Antibody Fv design against ribosomal silencing factor RsfS

The target is bacterial ribosomal silencing factor RsfS.

Target sequence: MQGTELQQFVIDKLEDSKAQDIVSIDVRGKSNITDCMVICTGTSNRHLMSVAHNLVDDCREAGIMPLGVEGQGISDWIIVDLGELMVHVMQEDSRRMYELEKLWS

Starting antibody Fv, numbered sequentially along each chain: VH: EVQLVESGGGLVQPGGSLKLSCAASGFTFSSYSYNWVRQAPGKGLEWVARILNKRLFYDTYYADSVKDRFTISRDDSKNTAYLQMNNLKTEDTAVYYCARAYGPGLEPFDYWGQGTLVTVSS VL: QTVVTQEPSLTVSPGGTVTLTCGSSTGAEGPGNPFNWVQQKPGQAPRGLIGSRNNKLSGTPARFSGSLLGGKAALTLSGVQPEDEAEYYCLLGTITFVVFGGGTKLTVL

This is the structural model for those sequences.
Amino acid sequence: MQGTELQQFVIDKLEDSKAQDIVSIDVRGKSNITDCMVICTGTSNRHLMSVAHNLVDDCREAGIMPLGVEGQGISDWIIVDLGELMVHVMQEDSRRMYELEKLWS
Amino acid sequence: EVQLVESGGGLVQPGGSLKLSCAASGFTFSSYSYNWVRQAPGKGLEWVARILNKRLFYDTYYADSVKDRFTISRDDSKNTAYLQMNNLKTEDTAVYYCARAYGPGLEPFDYWGQGTLVTVSS
Amino acid sequence: QTVVTQEPSLTVSPGGTVTLTCGSSTGAEGPGNPFNWVQQKPGQAPRGLIGSRNNKLSGTPARFSGSLLGGKAALTLSGVQPEDEAEYYCLLGTITFVVFGGGTKLTVL
């Protein structure tokens, strides 16, 4: 599963976990490390953990092996690295403060 | 045991250059971001620069006071971060600390090195 | 031009309780408390104490706690020990910059 199919799979799973304000950003012109950033908002640290955990489980069940997960535990920002796609699960305050969408769009 | 060890400090004349190193051990270097923070004699802490990890595109950011004179870099294969300091001024005299950032790359600064002294004097 | 402000110095008796405060000129305190706290003992390198959302870091003694009080970050030490004599910095940052407060020198007498 790659490209647009992977992106839609991830968006669907984030929606299933009740992640809010899901945005996709094509970063191919800005980086060779990944092709796409998917950014979403969780409502609490516990919700962020649940969104990230569920996504990882859903990916593994579909035969997609995440390359890594950063920020688990005490972070208001978790990254799930799928290689060609990076998923950022953030609390609203941190998402607004760090302005990743503005910085990388 | 998490360790960060700074080196490369010394005495240099105004307009000179130095390159600082921050060698890390005891953890997965590539998963963290690195910050240089300096402390002038008898003064507080001042943030200097940061470099984010690979997942955040190795992006770099600088305090206005050092922008265009200092360059932060990292070599994940050597577990080392660097600070290239050019056109040094007397106000750059400080102990320079390396600190890692917990989580994806911004905070907290949980572990710090012991620092390396840079003296800029004529 | 964000400025982070702390009390310059405070004194507390051993076993006492003291609260250090930290405010920013922008007043950008979210419900999660974005301020971090760093301890620097005399002649030593700094160490992290408390991260965002009042998160106590590994090795931070139980007597340290973070909170938000009236729009300012607060660091409370309950049952202060002589080894807590140090300078305490708070900081606030975005992806592009980090601002430290001026530091609070805590004297234990």
């Amino acid at each position: 599963m790659q490209g647009t199919e992977l992106q839609q799979f991830v968006i669907d799973k984030l929606e299933d976990s009740k992640a809010q304000d899901i945005v996709s950003i094509d970063v191919r012109g800005k980086s060779n490390i990944t092709d796409c950033m998917v950014i979403c908002t969780g409502t609490s640290n516990r919700h962020l953990m649940s969104v990230a955990h569920n996504l990882v489980d859903d990916c593994r069940e579909a035969g997609i092996m995440p390359l890594g997960v950063e920020g688990q535990g005490i972070s208001d920002w978790i990254i799930v690295d799928l290689g060609e796609l990076m998923v950022h699960v953030m609390q609203e305050d941190s998402r607004r403060m760090y302005e990743l969408e503005k910085l990388w769009s | 045991e998490v360790q960060l060890v700074e080196s490369g400090g010394g005495l240099v004349q105004p307009g000179g250059s130095l390159k600082l190193s921050c060698a890390a051990s005891g953890f997965t270097f590539s998963s963290y971001s690195y910050n240089w923070v300096r402390q002038a004699p008898g003064k507080g802490l001042e943030w200097v620069a940061r470099i984010l990890n690979k997942r955040l595109f190795y992006d770099t950011y600088y305090a206005d006071s050092v922008k265009d004179r200092f360059t932060i870099s990292r070599d994940d294969s050597k577990n080392t971060a660097y600070l290239q300091m050019n056109n040094l001024k007397t106000e750059d005299t400080a102990v320079y600390y390396c600190a890692r950032a917990y989580g994806p790359g911004l905070e907290p600064f949980d572990y710090w090195g012991q620092g390396t002294l840079v003296t800029v004097s004529s | 031009q964000t400025v982070v402000t702390q009390e310059p110095s405070l004194t507390v008796s051993p076993g006492g309780t003291v609260t250090l405060t930290c405010g920013s000129s922008t007043g950008a305190e979210g419900p999660g408390n974005p301020f971090n706290w760093v301890q620097q003992k005399p002649g030593q390198a700094p160490r992290g104490l408390i991260g965002s959302r009042n998160n106590k870091l590994s090795g931070t003694p139980a007597r340290f706690s973070g909170s938000l009080l009236g729009g300012k970050a607060a660091l409370t030490l309950s049952g202060v020990q002589p080894e807590d004599e140090a300078e305490y910095y708070c900081l606030l940052g975005t992806i592009t910059f980090v601002v430290f407060g001026g530091g609070t020198k805590l004297t234990v007498l």

All structures and binding effects described here are computed predictions rather than measurements.

Candidate 1 combines heavy-chain G105P in CDR-H3 with light-chain R53K in CDR-L2, and the predicted effect is positive. Heavy-chain Gly105 has no consistent partner, whereas proline rests against target Trp77 and makes a backbone hydrogen bond to target Tyr98. Light-chain Arg53 lies against target Asp76 and Gln91; lysine keeps its hydrogen bond to Gln91 and adds salt bridges to target Asp76 and Asp93. A stiffer loop and better charge pairing may both contribute, but their shares cannot be separated. Both changes enter the working design.

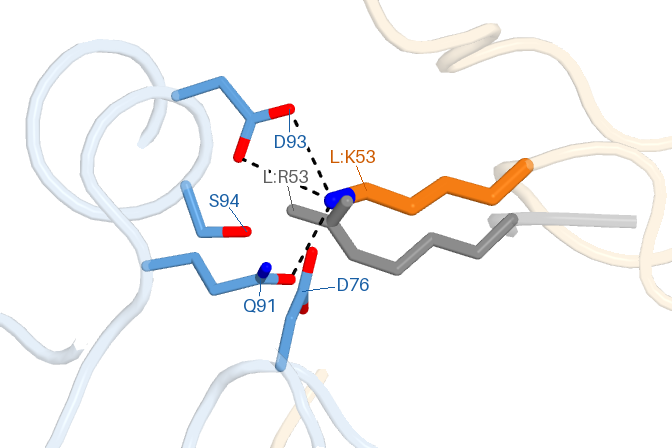
Light-chain R53K near target Asp76, Gln91 and Asp93, with the old side chain in gray, the new one in orange and target residues in blue. Here and below, any dashes link polar atoms that lie close in one sampled model; only those that persist from model to model count as bonds in the text.

Candidate 2 makes heavy-chain D59I in CDR-H2, which is predicted to be severely damaging. The aspartate hydrogen-bonds to target Trp104. An isoleucine side chain cannot do so, and it settles against target Leu103 instead, while light-chain Ile95 shifts from that leucine to target Tyr98. The new hydrophobic contact seems a poor exchange for a specific polar one. Heavy-chain Asp59 stays.

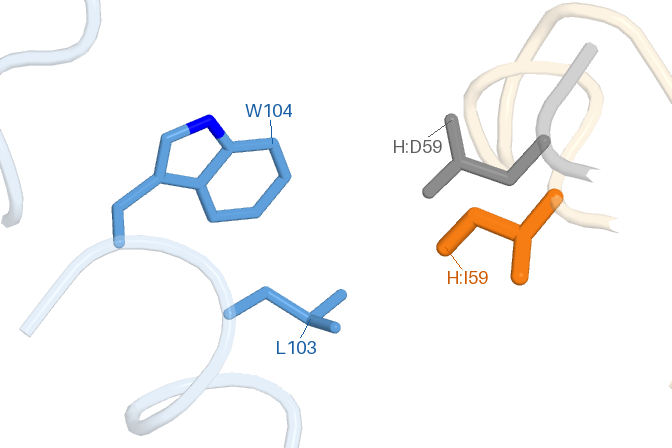
Heavy-chain D59I beside target Leu103 and Trp104.

Candidate 3, heavy-chain K54R in CDR-H2, is expected to help. Lysine and arginine both lie against target Ile33 and carry the same charge, so the contacts do not explain the gain. Arginine's broad, flat tip may simply cover this surface better. The working design takes on heavy-chain Arg54.

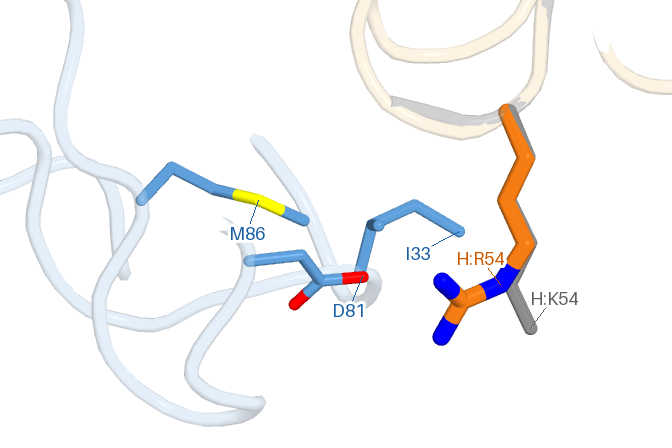
Heavy-chain K54R with target Ile33, Asp81 and Met86.

Candidate 4 pairs heavy-chain R54M with heavy-chain P104L in CDR-H3, and predicted affinity is much lower. In the working design, heavy-chain Arg54 meets target Ile33, and heavy-chain Pro104 sits on target Trp77 and Ile79. The variant cannot be placed reliably, so its contacts are unknown. Methionine removes a charge, and leucine replaces a compact ring that restrains the backbone; either could matter. Neither is kept.

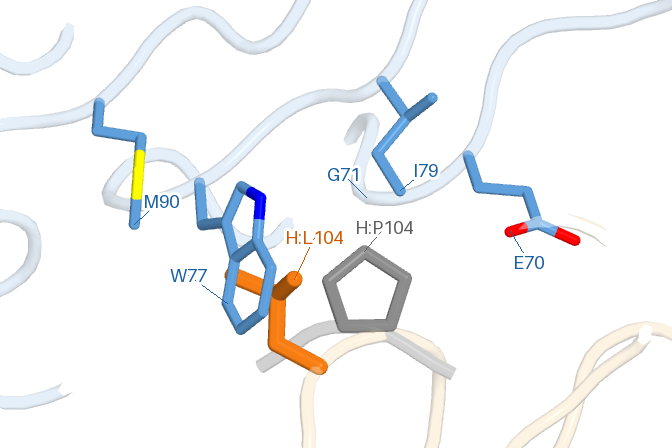
Heavy-chain P104L near target Trp77 and Ile79, with the variant superimposed on the earlier design's pose.

Candidate 5 introduces heavy-chain R55G in CDR-H2 and is expected to hurt. The arginine extends across target Ile79 and Met86 and forms salt bridges with target Glu70 and Asp81. Glycine only grazes target Ile79, Met86 and His88. Its neighbors adjust: heavy-chain Leu56 leaves target Trp104, heavy-chain Phe57 trades target Ser31 for Met86, and heavy-chain Asp59 presses against target Trp104. None of this replaces the charge pairing, which probably accounts for the decline. The arginine is retained.

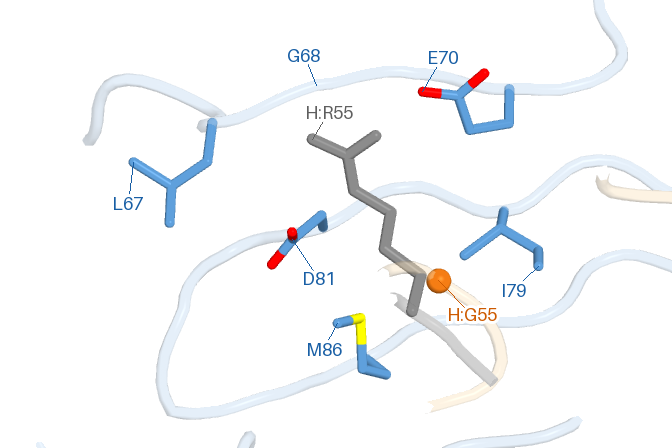
Heavy-chain R55G among target Glu70, Ile79, Asp81 and Met86.

Candidate 6 carries heavy-chain L56V in CDR-H2 and light-chain K53N. The predicted effect is strongly negative. Heavy-chain Leu56 normally nestles among target Trp77, Ile79 and Trp104, while light-chain Lys53 hydrogen-bonds to target Gln91 and pairs with target Asp93. No dependable binding geometry emerges for the variant. Valine may fall short of the hydrophobic patch, and neutral asparagine cannot make a salt bridge. Both changes are dropped.

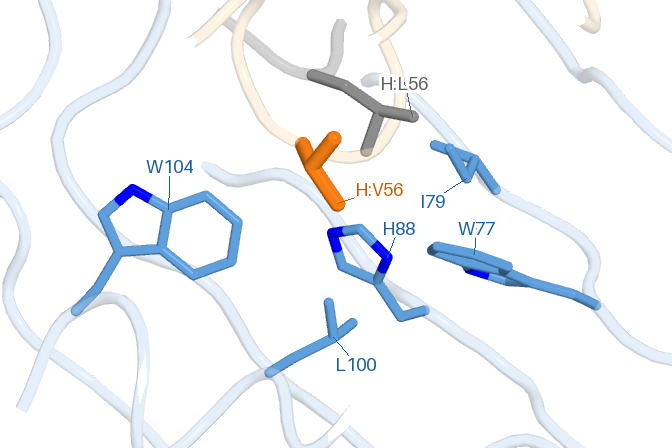
Heavy-chain L56V facing target Trp77, Ile79 and Trp104.

Candidate 7 changes adjacent heavy-chain residues, R55N and L56I, and is predicted to be highly damaging. The original pair links the acidic target residues Glu70 and Asp81 to the hydrophobic surface around target Trp77 and Trp104. The variant's position is too uncertain to assign contacts. Asparagine lacks arginine's reach and charge, and isoleucine branches closer to the backbone than leucine, so either may spoil the fit. The working design stands.

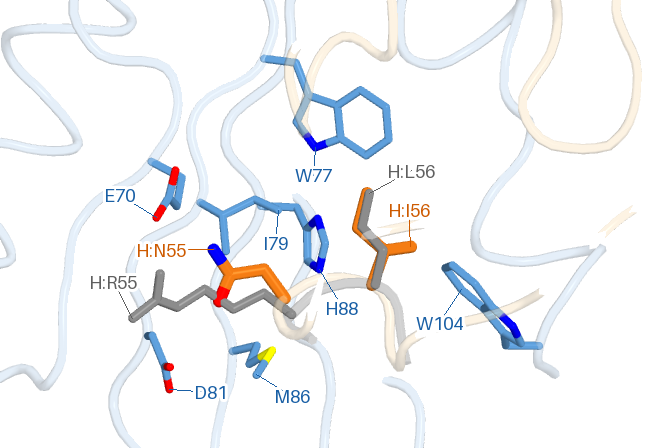
Heavy-chain R55N and L56I with target Glu70, Trp77, Asp81 and Trp104.

With candidate 8, heavy-chain R55E, predicted affinity is far lower. Glutamate still lies along target Ile79 and Met86, but it puts a negative charge beside target Glu70 and Asp81, where arginine supplies a positive one. Heavy-chain Asn53 also loses its hydrogen bond to target Glu70, and light-chain Ile95 leaves target Trp104. Repulsion in place of attraction is the likely cause, and the change is discarded.

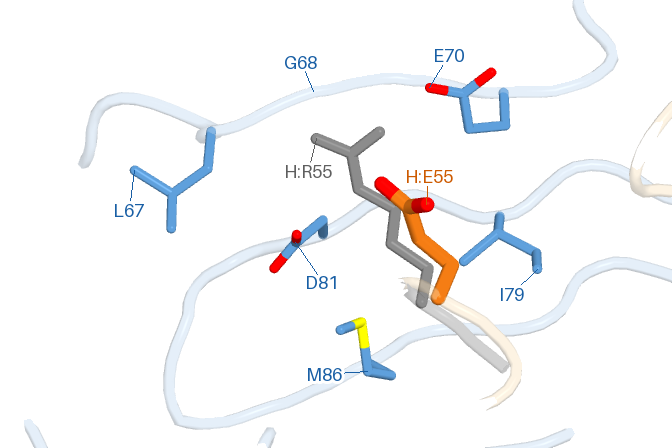
Heavy-chain R55E next to target Glu70, Ile79, Asp81 and Met86.

Candidate 9 brings together heavy-chain Y34F, R55M and P105Y, a set expected to hurt badly. Heavy-chain position 34, in CDR-H1, has no lasting target contact with either side chain. Methionine preserves arginine's packing but not its salt bridges to target Glu70 and Asp81. Heavy-chain Tyr105 hydrogen-bonds to target Ser75 and leans on target Trp77 and Tyr98, giving up proline's contact with target Ile74 and its backbone bond to Tyr98. Lost charge and a looser loop are both plausible causes. Nothing carries forward.

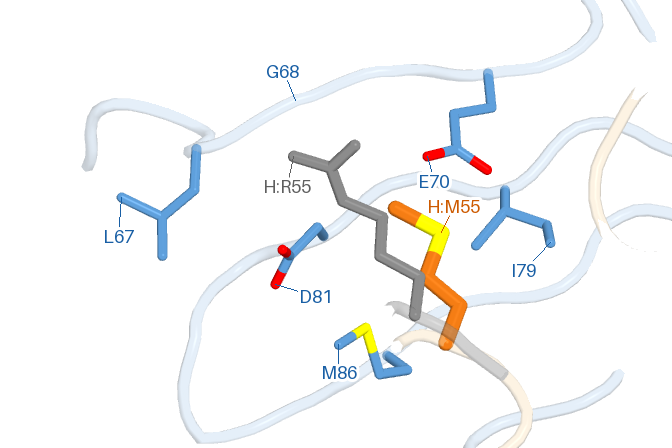
Heavy-chain R55M alongside target Glu70, Ile79, Asp81 and Met86.

For candidate 10, heavy-chain R54V with light-chain K53H, the predicted effect is sharply negative. The arginine being replaced touches target Ile33, and the lysine engages target Gln91 and Asp93. The variant yields no trustworthy arrangement to compare. Both replacements are shorter, and histidine is mostly uncharged near neutral pH, so reduced reach and positive charge may be responsible. The working design keeps its basic residues.

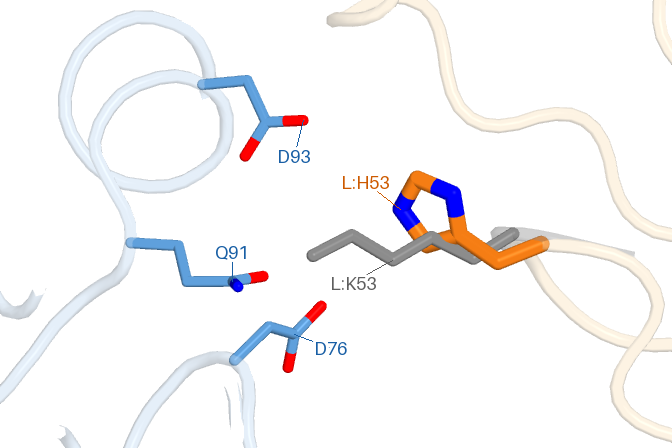
Light-chain K53H near target Asp76, Gln91 and Asp93, with the variant overlaid on the earlier design's pose.

Candidate 11 makes heavy-chain Y102P and L106P in CDR-H3, and predicted affinity is much lower. Beforehand, heavy-chain Tyr102 covers target Ile74 and heavy-chain Leu106 meets target Trp77. How the variant would sit is unresolved. With prolines already at heavy-chain positions 104 and 105, further backbone restraint could distort the loop while also removing useful side-chain surface. Neither change is adopted.

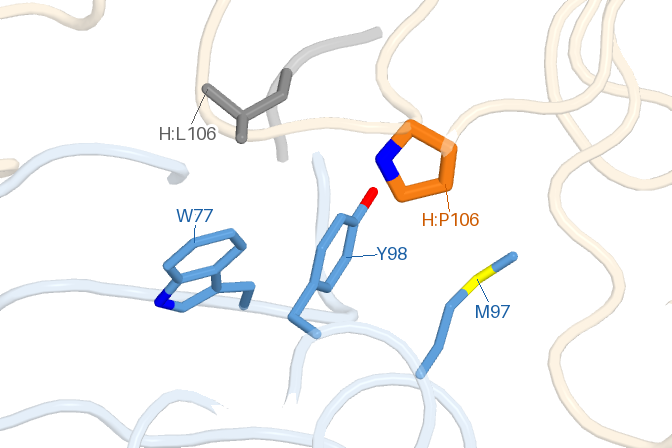
Heavy-chain L106P by target Trp77, Met97 and Tyr98, with the variant placed on the earlier design's pose.

Candidate 12 combines heavy-chain N53T and F57L in CDR-H2 with light-chain P34Q in CDR-L1. Together they are predicted to be advantageous. Threonine only brushes target Glu70, to which asparagine hydrogen-bonds. Leucine keeps phenylalanine's contacts with target Ser31, Ile33, Met37 and Trp104 but not Thr34, and glutamine rests on target Met97 as proline does. Elsewhere, heavy-chain framework residue Tyr61 reaches target Leu103, while light-chain Ile95 leaves target Trp104. These contacts offer no clear explanation, and no single change can take the credit. All three join the working design.

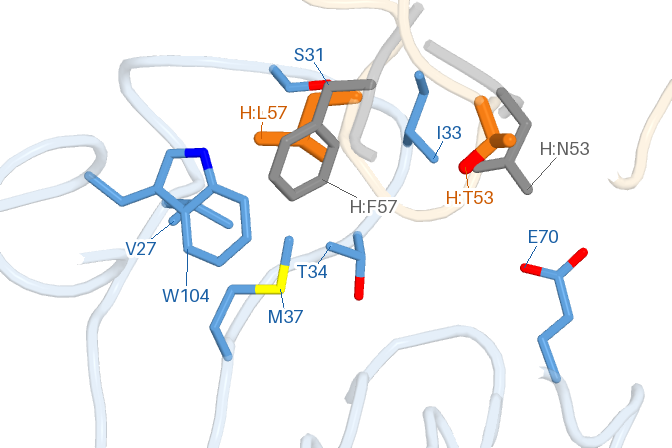
Heavy-chain F57L and N53T with target Ser31, Ile33, Met37, Glu70 and Trp104.

Candidate 13 consists of heavy-chain S31Q in CDR-H1, R55I and P104D, and is predicted to be very damaging. Heavy-chain Ser31 only skims target Glu70, whereas heavy-chain Arg55 pairs with target Glu70 and Asp81 and heavy-chain Pro104 covers target Trp77 and Ile79. The new complex is too uncertain to interpret. Removing a positive charge from the acidic patch and bringing a carboxylate toward a hydrophobic surface could each be costly. The set is left behind.

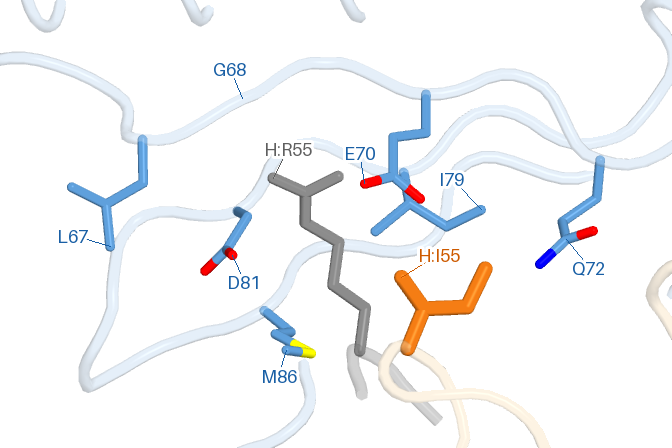
Heavy-chain R55I amid target Glu70, Ile79, Asp81 and Met86.

Candidate 14 makes heavy-chain L106P alone, and it is expected to hurt greatly. Leucine spans target Trp77 and Tyr98, while proline reaches only Tyr98. Light-chain Lys53 also loses its salt bridge to target Asp93, and heavy-chain Tyr61 parts from target Leu103. New polar links, from heavy-chain Thr53 to target Glu70 and heavy-chain Arg54 to target Asp81, do not compensate. Such scattered effects suggest that proline alters how the whole Fv sits. The leucine stays.

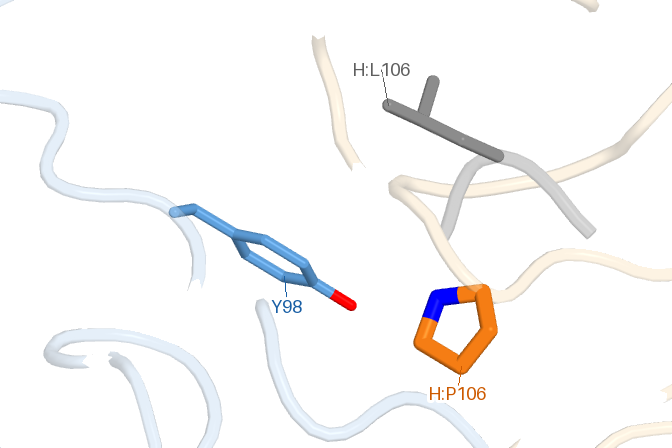
Heavy-chain L106P beside target Tyr98, with the old binder superimposed on the new pose.

Candidate 15 applies heavy-chain R55G to the present working design and is predicted to be tolerated, with about the same computed affinity. Arginine's packing and salt bridges disappear, but the glycine backbone and heavy-chain Thr53 now hydrogen-bond to target Glu70, and heavy-chain Arg54 pairs with target Asp81. Contacts with target Ser31, Trp77 and Leu103 thin out elsewhere. Unlike in candidate 5, the loop finds other ways to satisfy the acidic residues, which may explain the milder result. With no clear gain, the working design keeps arginine.

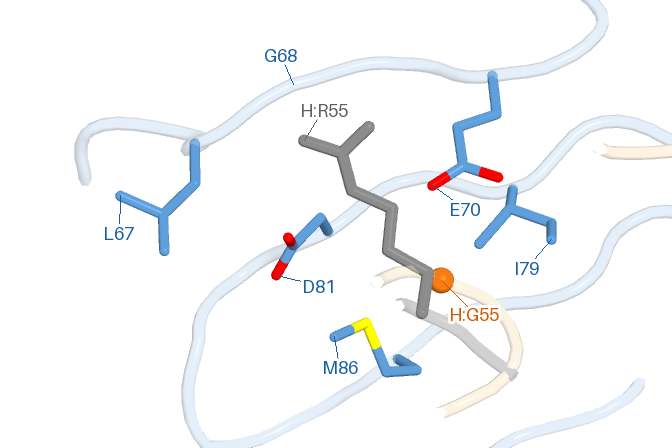
Heavy-chain R55G in the vicinity of target Glu70, Ile79, Asp81 and Met86.

Candidate 16 joins heavy-chain S31Y and R55V to light-chain I95F in CDR-L3, and the predicted effect is strongly negative. Tyrosine meets target Glu70 more fully than serine. Phenylalanine keeps isoleucine's contacts with target Tyr98 and Leu103 and extends to target Trp77, Leu100 and Trp104. Valine touches the same residues as arginine without its salt bridges, although heavy-chain Arg54 picks up target Asp81. A nonpolar group against the acids, or crowding by the new rings, may outweigh the wider contact. The changes are set aside.

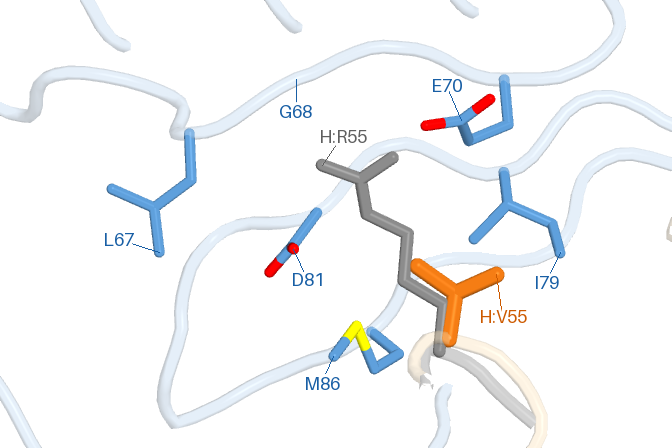
Heavy-chain R55V close to target Glu70, Ile79, Asp81 and Met86.

In candidate 17, heavy-chain L56I, predicted affinity is lower. Leucine and isoleucine both touch target Trp77, Ile79 and Trp104, so no missing partner accounts for the decline. Because the side chains match in size, shape is the likely issue: branching next to the backbone may suit this site less well. Heavy-chain Leu56 remains.

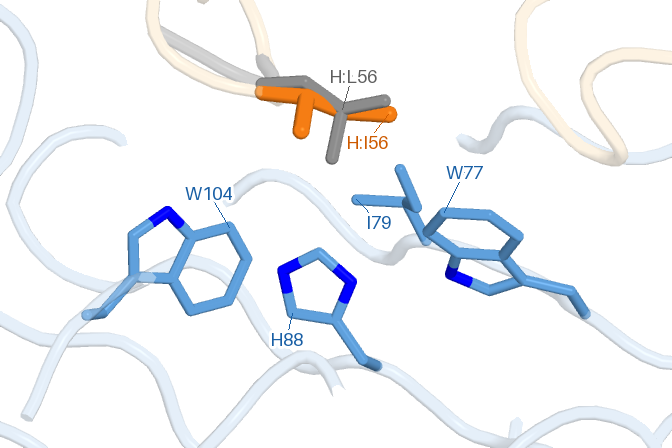
Heavy-chain L56I against target Trp77, Ile79 and Trp104.

Candidate 18 makes heavy-chain R54Y and R55T, a pair predicted to be damaging. Tyrosine maintains the contact with target Ile33. Threonine retains arginine's packing partners and hydrogen-bonds to target Glu70, but the salt bridges to target Glu70 and Asp81 are gone. Heavy-chain Leu106 also slips off target Tyr98. With both arginines replaced, neither position can balance the acidic patch, which plausibly contributes. The working design is unchanged.

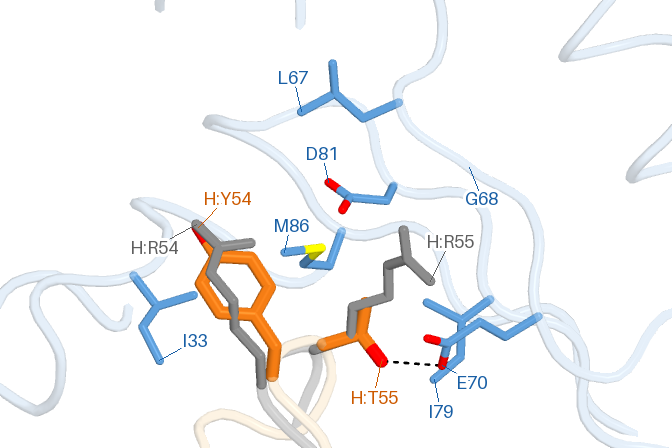
Heavy-chain R55T and R54Y with target Ile33, Glu70, Asp81 and Met86.

The best design overall carries heavy-chain N53T, K54R, F57L and G105P with light-chain P34Q and R53K. Its predicted affinity is far higher than that of the starting design, and its interface is modelled with confidence.

Final sequence: VH: EVQLVESGGGLVQPGGSLKLSCAASGFTFSSYSYNWVRQAPGKGLEWVARILTRRLLYDTYYADSVKDRFTISRDDSKNTAYLQMNNLKTEDTAVYYCARAYGPPLEPFDYWGQGTLVTVSS VL: QTVVTQEPSLTVSPGGTVTLTCGSSTGAEGPGNQFNWVQQKPGQAPRGLIGSKNNKLSGTPARFSGSLLGGKAALTLSGVQPEDEAEYYCLLGTITFVVFGGGTKLTVL

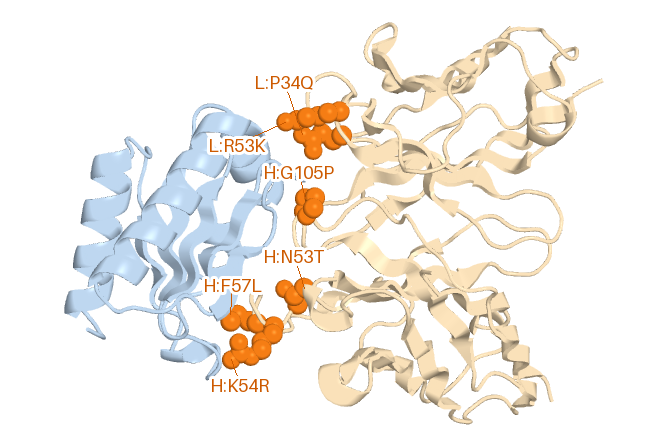
The whole final complex, with the target in pale blue, the binder in pale orange and side chains that differ from the start as orange spheres.

Against RsfS, the predictions favor positive charge at the acidic patches and closely fitted nonpolar side chains on the hydrophobic surface. Heavy-chain Arg55 answers target Glu70 and Asp81 while covering target Ile79 and Met86. Arginine is also preferred to lysine at heavy-chain position 54, beside target Ile33. Light-chain Lys53 pairs with target Asp76 and Asp93, and heavy-chain Asp59 supplies a hydrogen bond to target Trp104 that appears worth preserving.

Around target Trp77, Ile79, Tyr98 and Trp104, the favored residues are leucines at heavy-chain positions 56 and 106 and prolines at heavy-chain positions 104 and 105. Heavy-chain Leu57, Tyr61 and Tyr102 and light-chain Gln34 and Ile95 extend the packing. Among these, only heavy-chain Leu56 and Leu106 are supported by isolated changes.

The predictions argue against a negative charge at heavy-chain position 55, isoleucine at heavy-chain positions 56 or 59, and proline at heavy-chain position 106. Neutral replacements for heavy-chain Arg55, mostly tried alongside other changes, fare poorly, except for glycine when the surrounding loop takes over the acidic partners. Added bulk and wider contact are no guarantee of higher predicted affinity when charge pairing or loop shape is given up.